# Substitutions in an antibody Fv directed at a rhodanese

The surface covered by this antibody Fv spans helices, a connecting loop and neighbouring strand residues of its target, a rhodanese from Alphaproteobacteria.

Target sequence: MTKTIKEMLEEANTVVPVISPQDAFDLQKQGALIIDTREIEEVKKSGKVKGAYHIPRGLIEFQNKITNPNGIEDFSPENTIILYCAAGGRAALAGKALNDLGFNSVFNLGGFNDWTSANLPIEKED

Starting Fv: VH: QVQLVQSGAEVKKPGSSVKVSCKASGYTLSVYHMHWVRQAPGQGLEWIGVINPRFGSGAYNQKFKGRATITADKSTSTAYMELSSLRSEDTAVYYCARPVLVPRFAVPVINVWGQGTLVTVSS VL: QIQLTQSPSSLSASVGDRVTITCSASSSVKNLYWYQQKPGKAPKAWIYKASYLLSGVPSRFSGSGSGTDYTLTISSLQPEDFATYYCQQETNGIYTFGGGTKVEIK

Backbone model:
Amino acid sequence: MTKTIKEMLEEANTVVPVISPQDAFDLQKQGALIIDTREIEEVKKSGKVKGAYHIPRGLIEFQNKITNPNGIEDFSPENTIILYCAAGGRAALAGKALNDLGFNSVFNLGGFNDWTSANLPIEKED
Amino acid sequence: QVQLVQSGAEVKKPGSSVKVSCKASGYTLSVYHMHWVRQAPGQGLEWIGVINPRFGSGAYNQKFKGRATITADKSTSTAYMELSSLRSEDTAVYYCARPVLVPRFAVPVINVWGQGTLVTVSS
Amino acid sequence: QIQLTQSPSSLSASVGDRVTITCSASSSVKNLYWYQQKPGKAPKAWIYKASYLLSGVPSRFSGSGSGTDYTLTISSLQPEDFATYYCQQETNGIYTFGGGTKVEIK
Repeated sequence: MTKTIKEMLEEANTVVPVISPQDAFDLQKQGALIIDTREIEEVKKSGKVKGAYHIPRGLIEFQNKITNPNGIEDFSPENTIILYCAAGGRAALAGKALNDLGFNSVFNLGGFNDWTSANLPIEKED
Repeated sequence: QVQLVQSGAEVKKPGSSVKVSCKASGYTLSVYHMHWVRQAPGQGLEWIGVINPRFGSGAYNQKFKGRATITADKSTSTAYMELSSLRSEDTAVYYCARPVLVPRFAVPVINVWGQGTLVTVSS
Repeated sequence: QIQLTQSPSSLSASVGDRVTITCSASSSVKNLYWYQQKPGKAPKAWIYKASYLLSGVPSRFSGSGSGTDYTLTISSLQPEDFATYYCQQETNGIYTFGGGTKVEIK
């Protein structure tokens, strides 16, 4: 039996807890890693969460410390990982993949607009 | 103060349905999953299911799949659990519960409980 | 769906006794929790991630285990420890409880 994308997102949204922008900001100050999972052109257009790493959804499984010993240092299973995209779908799927890899604490922040609507800091390349 | 306040006790006939409400206050409903757990008199705890109120997604214990429906209404900050085709063995106290984040790993742990709703199923 | 078997289902013990409760899973679990419940009250989370105590839980409690086999130990039973203890697991967003272990005064 095959799964639809809707079923895949429903499973991911059940597995991966949500987090509010303010709680994500507070955890980031304590060392949690916020990841923007959008494509580079989206990030160039809007900017990203201040201090976030940009790792497109398709690279999430490959740049973490479980899969890659030379991966991004803070992207380790003992850290809290907080994911967002444009609307939360890519973040949900990425979060489920990290859960399957053995990450202890993974959250879905939702969309970039949730962060900006909370008036939290962003950064933008000129 | 975070509170989960449930609807009052209900007496139901076999074959009917019950819908228990759980009003959340002191936090934004969509920020945490909401769980439903029941306990029959003198028996152990049973997990019924969970909802992610932000996205409306959820999962169920296989025992209750097809009979239980968990929903949330963000505008009223209220979660619901409906159990259909009631039987006498469904007599239990039904709890809503949500997690807290514990400091060491920011791990969600179910530890905020509603007061419980007794549902009695008898002829 | 993962099933949890607790042993024993009940036990009688005296104040000061060392008490051990086991929880065995039908397959490996991601998160293992312990809850304490007293009659007429909602359960309280007691231990998370198999071995970490919730705030306010006395240090005489400890948890251990990984994979499929877990234990809760009370090093020196106190009067306030007489309760029913449940293990609970989470894997892929699905939760199950063990059947419970009632700890009674002898």

All structures and outcomes here are computed predictions assessed at the interface, not measurements. Numbering is sequential along each chain. Each variant is made from, and compared with, the working design, meaning the best design so far.

## Heavy H33Y

Heavy His33, in CDR-H1, hydrogen-bonds to the backbone of target Asn13 and rests against target Thr14 and Pro17. Tyrosine here is predicted to be very harmful. The complex cannot be modelled reliably, perhaps because the longer ring cannot fit while preserving histidine's bond.

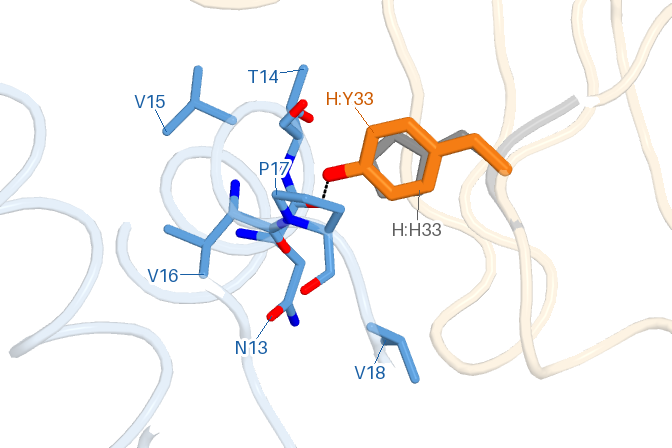
Heavy H33Y, with the old side chain in gray, the new one in orange and target residues Asn13 to Val18 in blue. Throughout, dashed lines are the polar contacts of just the one model drawn; the description keeps to bonds found in a majority of the models.

## Heavy A106G

Heavy Ala106, in CDR-H3, sits against target Leu27 and Phe107. The change to glycine is predicted to be harmful. No dependable binding arrangement emerges; removing the methyl group may both cost a nonpolar contact and loosen the loop.

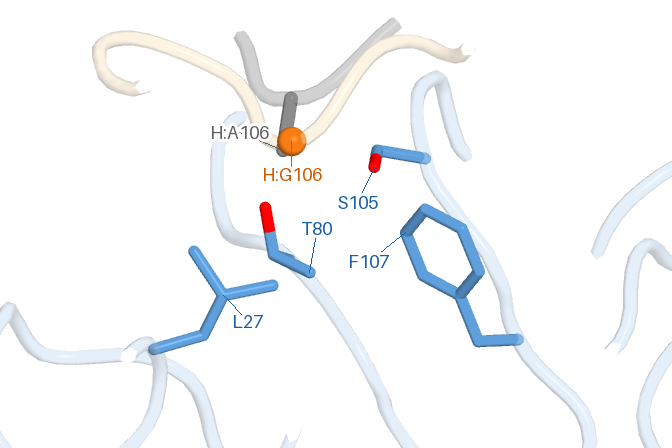
Heavy A106G beside target Leu27, Thr80, Ser105 and Phe107.

## Light G93R

Light Gly93, in CDR-L3, only grazes target Thr14 and Val15. Prediction marks arginine as severely harmful. The placement of the Fv becomes uncertain, possibly because a long, charged side chain has no room beside this target helix.

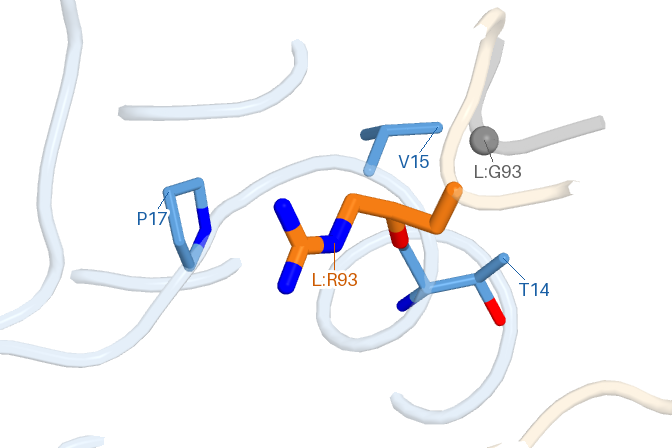
Light G93R near target Thr14, Val15 and Pro17.

## Heavy V31S

Heavy Val31, in CDR-H1, lies against target Ser20. Serine is predicted to be helpful and enters the working design. The Ser20 contact persists, heavy Tyr32 gains a hydrogen bond to target Asp23, and heavy Leu101 reaches target Ile19 and Asp23, although heavy Arg54 and light Lys30 lose bonds to the target backbone. A smaller, polar residue may let its neighbours settle closer.

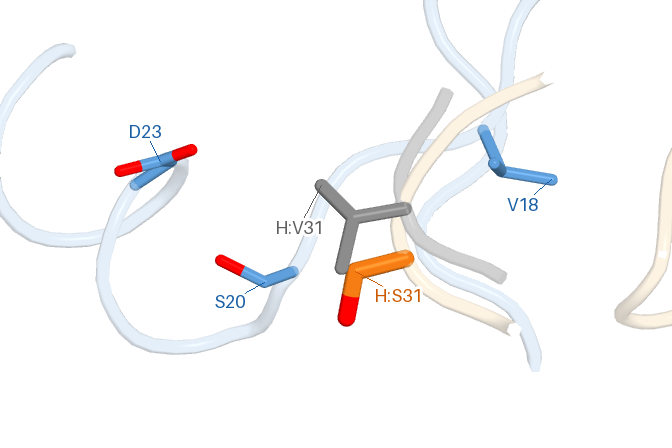
Heavy V31S with target Val18, Ser20 and Asp23.

## Heavy P108K

Heavy Pro108, in CDR-H3, contacts target Pro17 and Phe107. Introducing lysine is predicted to be harmful. It retains Phe107 and bonds to the backbone of target Val18 but leaves Pro17, while heavy His33 loses its hold on target Asn13 and Thr14. The new bond probably cannot repay placing a charge on this nonpolar patch.

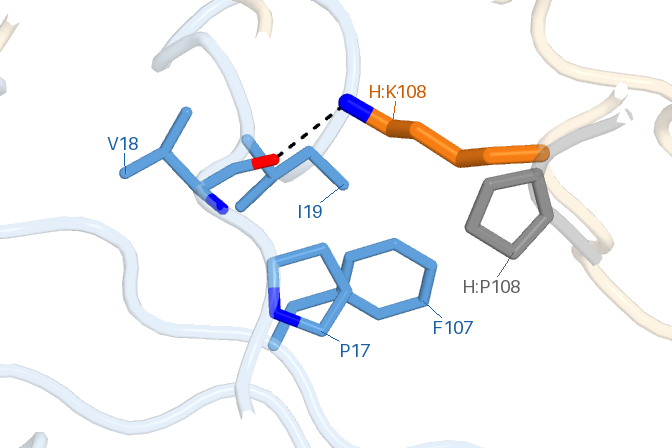
Heavy P108K among target Pro17, Val18, Ile19 and Phe107.

## Light N92G

Light Asn92, in CDR-L3, forms a hydrogen bond with target Asn99. The predicted effect of glycine is harmful. Only a faint contact with target Val15 is left, so the missing bond may matter in this working design.

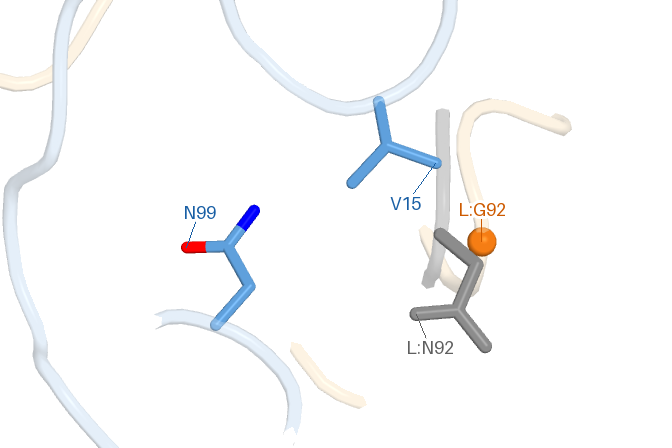
Light N92G alongside target Val15 and Asn99.

## Heavy F105E

Heavy Phe105, in CDR-H3, bonds through its backbone to target Ser105. Glutamate is predicted to be harmless but brings no gain and is not kept. It merely brushes target Thr80 and Ser105, while heavy Ala106 takes up contacts with both. The aromatic ring therefore seems to contribute little.

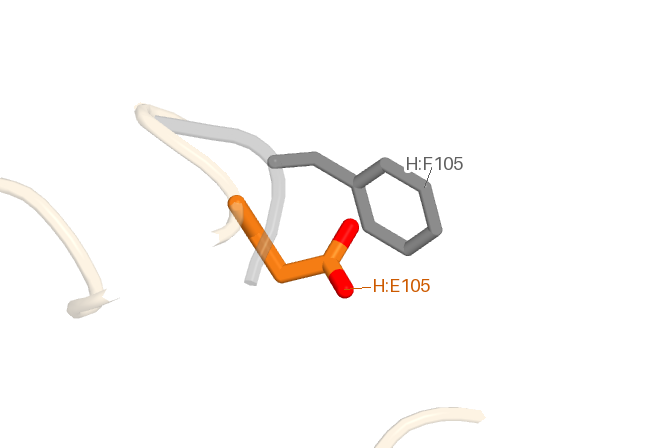
Heavy F105E, with no target residue near enough to be drawn.

## Heavy G58T

The backbone of heavy Gly58, in CDR-H2, hydrogen-bonds to target Thr14. Threonine is carried forward, as it is predicted to be helpful. The backbone bond shifts to target Glu10, heavy Ser57 touches and bonds to target Asn13, and heavy Ala59 meets target Thr14. Replacing a flexible glycine may steady this segment along the target helix.

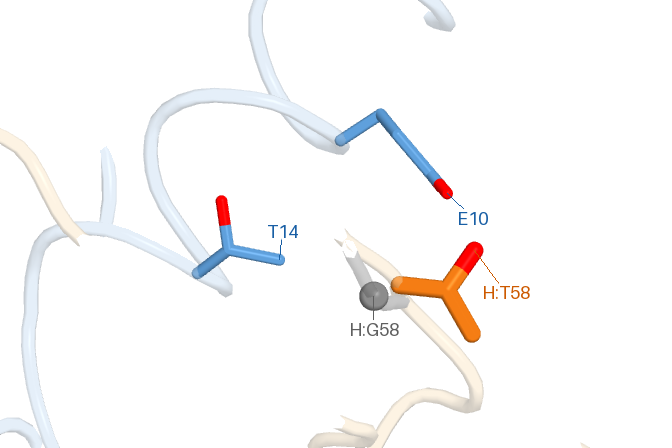
Heavy G58T next to target Glu10 and Thr14.

## Heavy F105H

Heavy Phe105 still makes its backbone bond to target Ser105. Histidine is predicted to be neutral, and phenylalanine stays. The new residue skims target Ser105, and heavy Ala106 gains contact with target Thr80. As with glutamate, side-chain identity appears to matter little here.

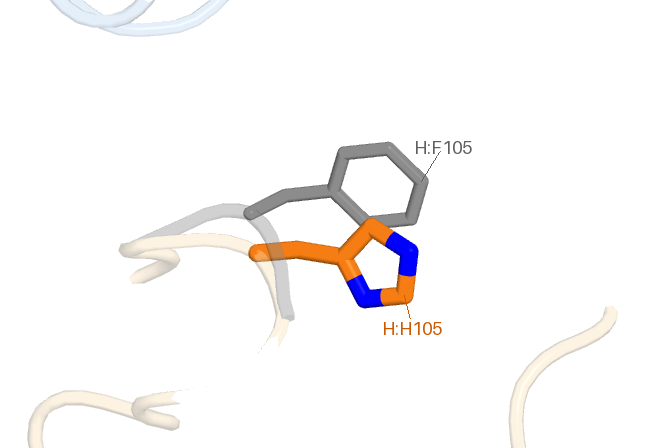
Heavy F105H, with no target residue within drawing distance.

## Heavy L101K

Heavy Leu101, in CDR-H3, leans on target Phe107. A lysine in its place is predicted to be harmful. That contact survives and others form elsewhere, but heavy Tyr32, His33 and Phe105 lose interactions with target Asp23, Pro17 and Ser105, respectively. Accommodating the charge may displace the surrounding loops.

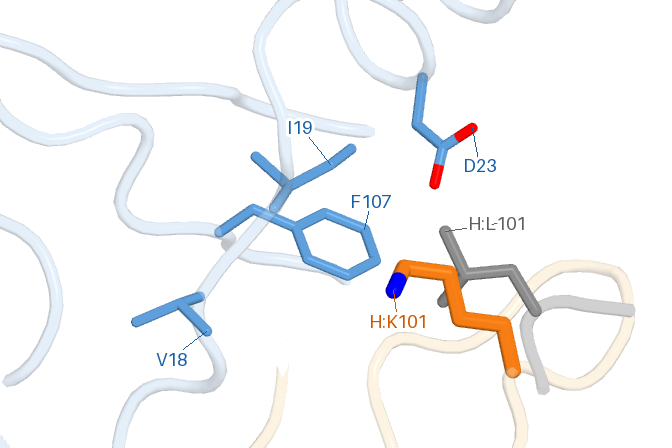
Heavy L101K with target Val18, Ile19, Asp23 and Phe107.

## Heavy P108L

Heavy Pro108 touches target Pro17 and Phe107. Leucine is predicted to be helpful and joins the working design. It keeps both contacts and adds target Ile19, while heavy Tyr32 engages target Ile19 and Ser20. Some contacts lapse, including that of heavy Leu101 with target Phe107. The contrast with lysine suggests that extra reach pays when the side chain is hydrophobic.

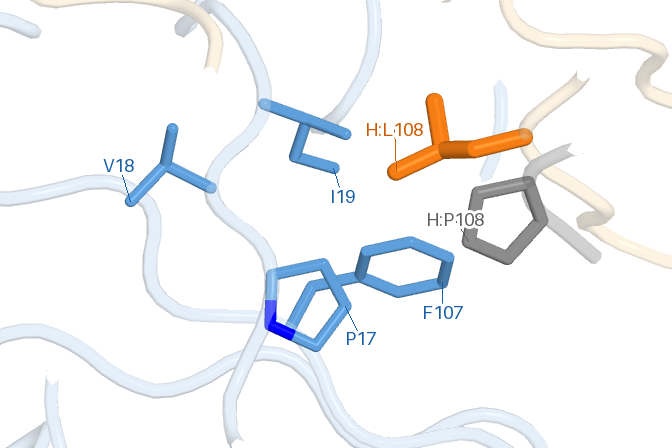
Heavy P108L among target Pro17, Val18, Ile19 and Phe107.

## Heavy S31R

Heavy Ser31 now shares a backbone-to-backbone hydrogen bond with target Ile19 and touches target Ser20. Arginine is predicted to be strongly harmful. It reaches target Ser20 and Pro21, but the backbone bond disappears, as does the contact of heavy Tyr32 with target Ile19. Its bulk probably prevents the close approach of CDR-H1.

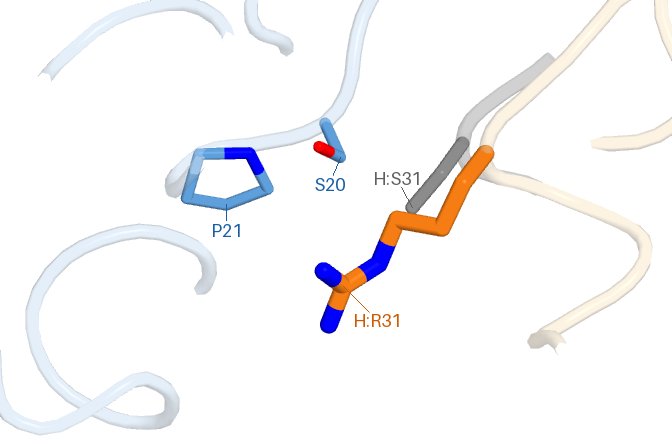
Heavy S31R beside target Ser20 and Pro21.

## Light N92G with heavy Thr58 and Leu108

Light Asn92 still bonds to target Asn99 in the updated working design. This time glycine is predicted to be harmless, though it is not adopted. It makes only marginal contact with target Thr14 and Val15. The bond is lost on both occasions, so these contacts do not explain the difference; the intervening heavy-chain substitutions may make it dispensable.

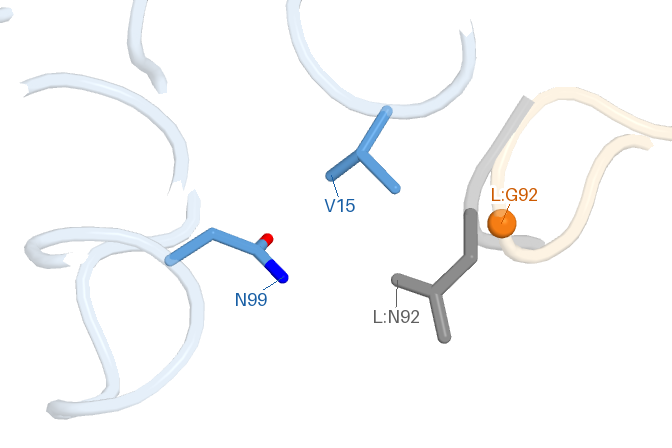
Light N92G near target Val15 and Asn99.

## Heavy Y32V

Heavy Tyr32, in CDR-H1, covers target Ile19 and Ser20 and hydrogen-bonds to target Ser20 and Asp23. Shortening it to valine is predicted to be harmful. Valine scarcely reaches target Val18, and heavy His33 loses its bond to target Asn13. The site appears to use both the ring's reach and its polar hydroxyl.

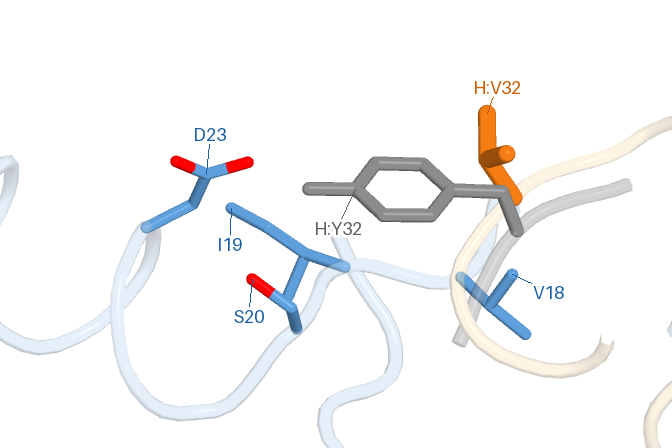
Heavy Y32V with target Val18, Ile19, Ser20 and Asp23.

## Heavy V31S, G58T and P108L together

The best design carries these three substitutions. Its interface is modelled with confidence and is predicted to be far better than the starting one.

Final Fv: VH: QVQLVQSGAEVKKPGSSVKVSCKASGYTLSSYHMHWVRQAPGQGLEWIGVINPRFGSTAYNQKFKGRATITADKSTSTAYMELSSLRSEDTAVYYCARPVLVPRFAVLVINVWGQGTLVTVSS VL: QIQLTQSPSSLSASVGDRVTITCSASSSVKNLYWYQQKPGKAPKAWIYKASYLLSGVPSRFSGSGSGTDYTLTISSLQPEDFATYYCQQETNGIYTFGGGTKVEIK

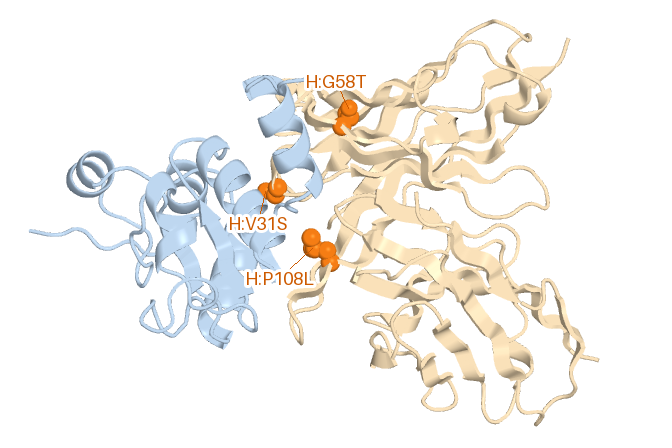
The whole final complex, with the target in pale blue, the Fv in pale orange and the substituted side chains as orange spheres.

The predictions favor an interface carried mainly by the heavy chain. In CDR-H3, nonpolar heavy Leu101, Ala106 and Leu108 suit the patch formed by target Pro17, Ile19, Leu27 and Phe107. In CDR-H1, the preference is for a small serine at heavy position 31, a tyrosine at 32 that bonds to target Ser20 and Asp23, and a histidine at 33 that bonds to the backbone of target Asn13.

In CDR-H2, threonine is favored over glycine at heavy position 58. Heavy Asn52, Phe55 and Ser57 gather around target Asn13, and heavy Arg54 forms a salt bridge with target Asp114, although no variant tests them. Heavy position 105 tolerates both replacements tried, and the value of light Asn92 depends on the rest of the design.

The predictions argue against lysine on the hydrophobic patch, bulkier residues at heavy positions 31 and 33 or light position 93, and trimming heavy Tyr32 or Ala106.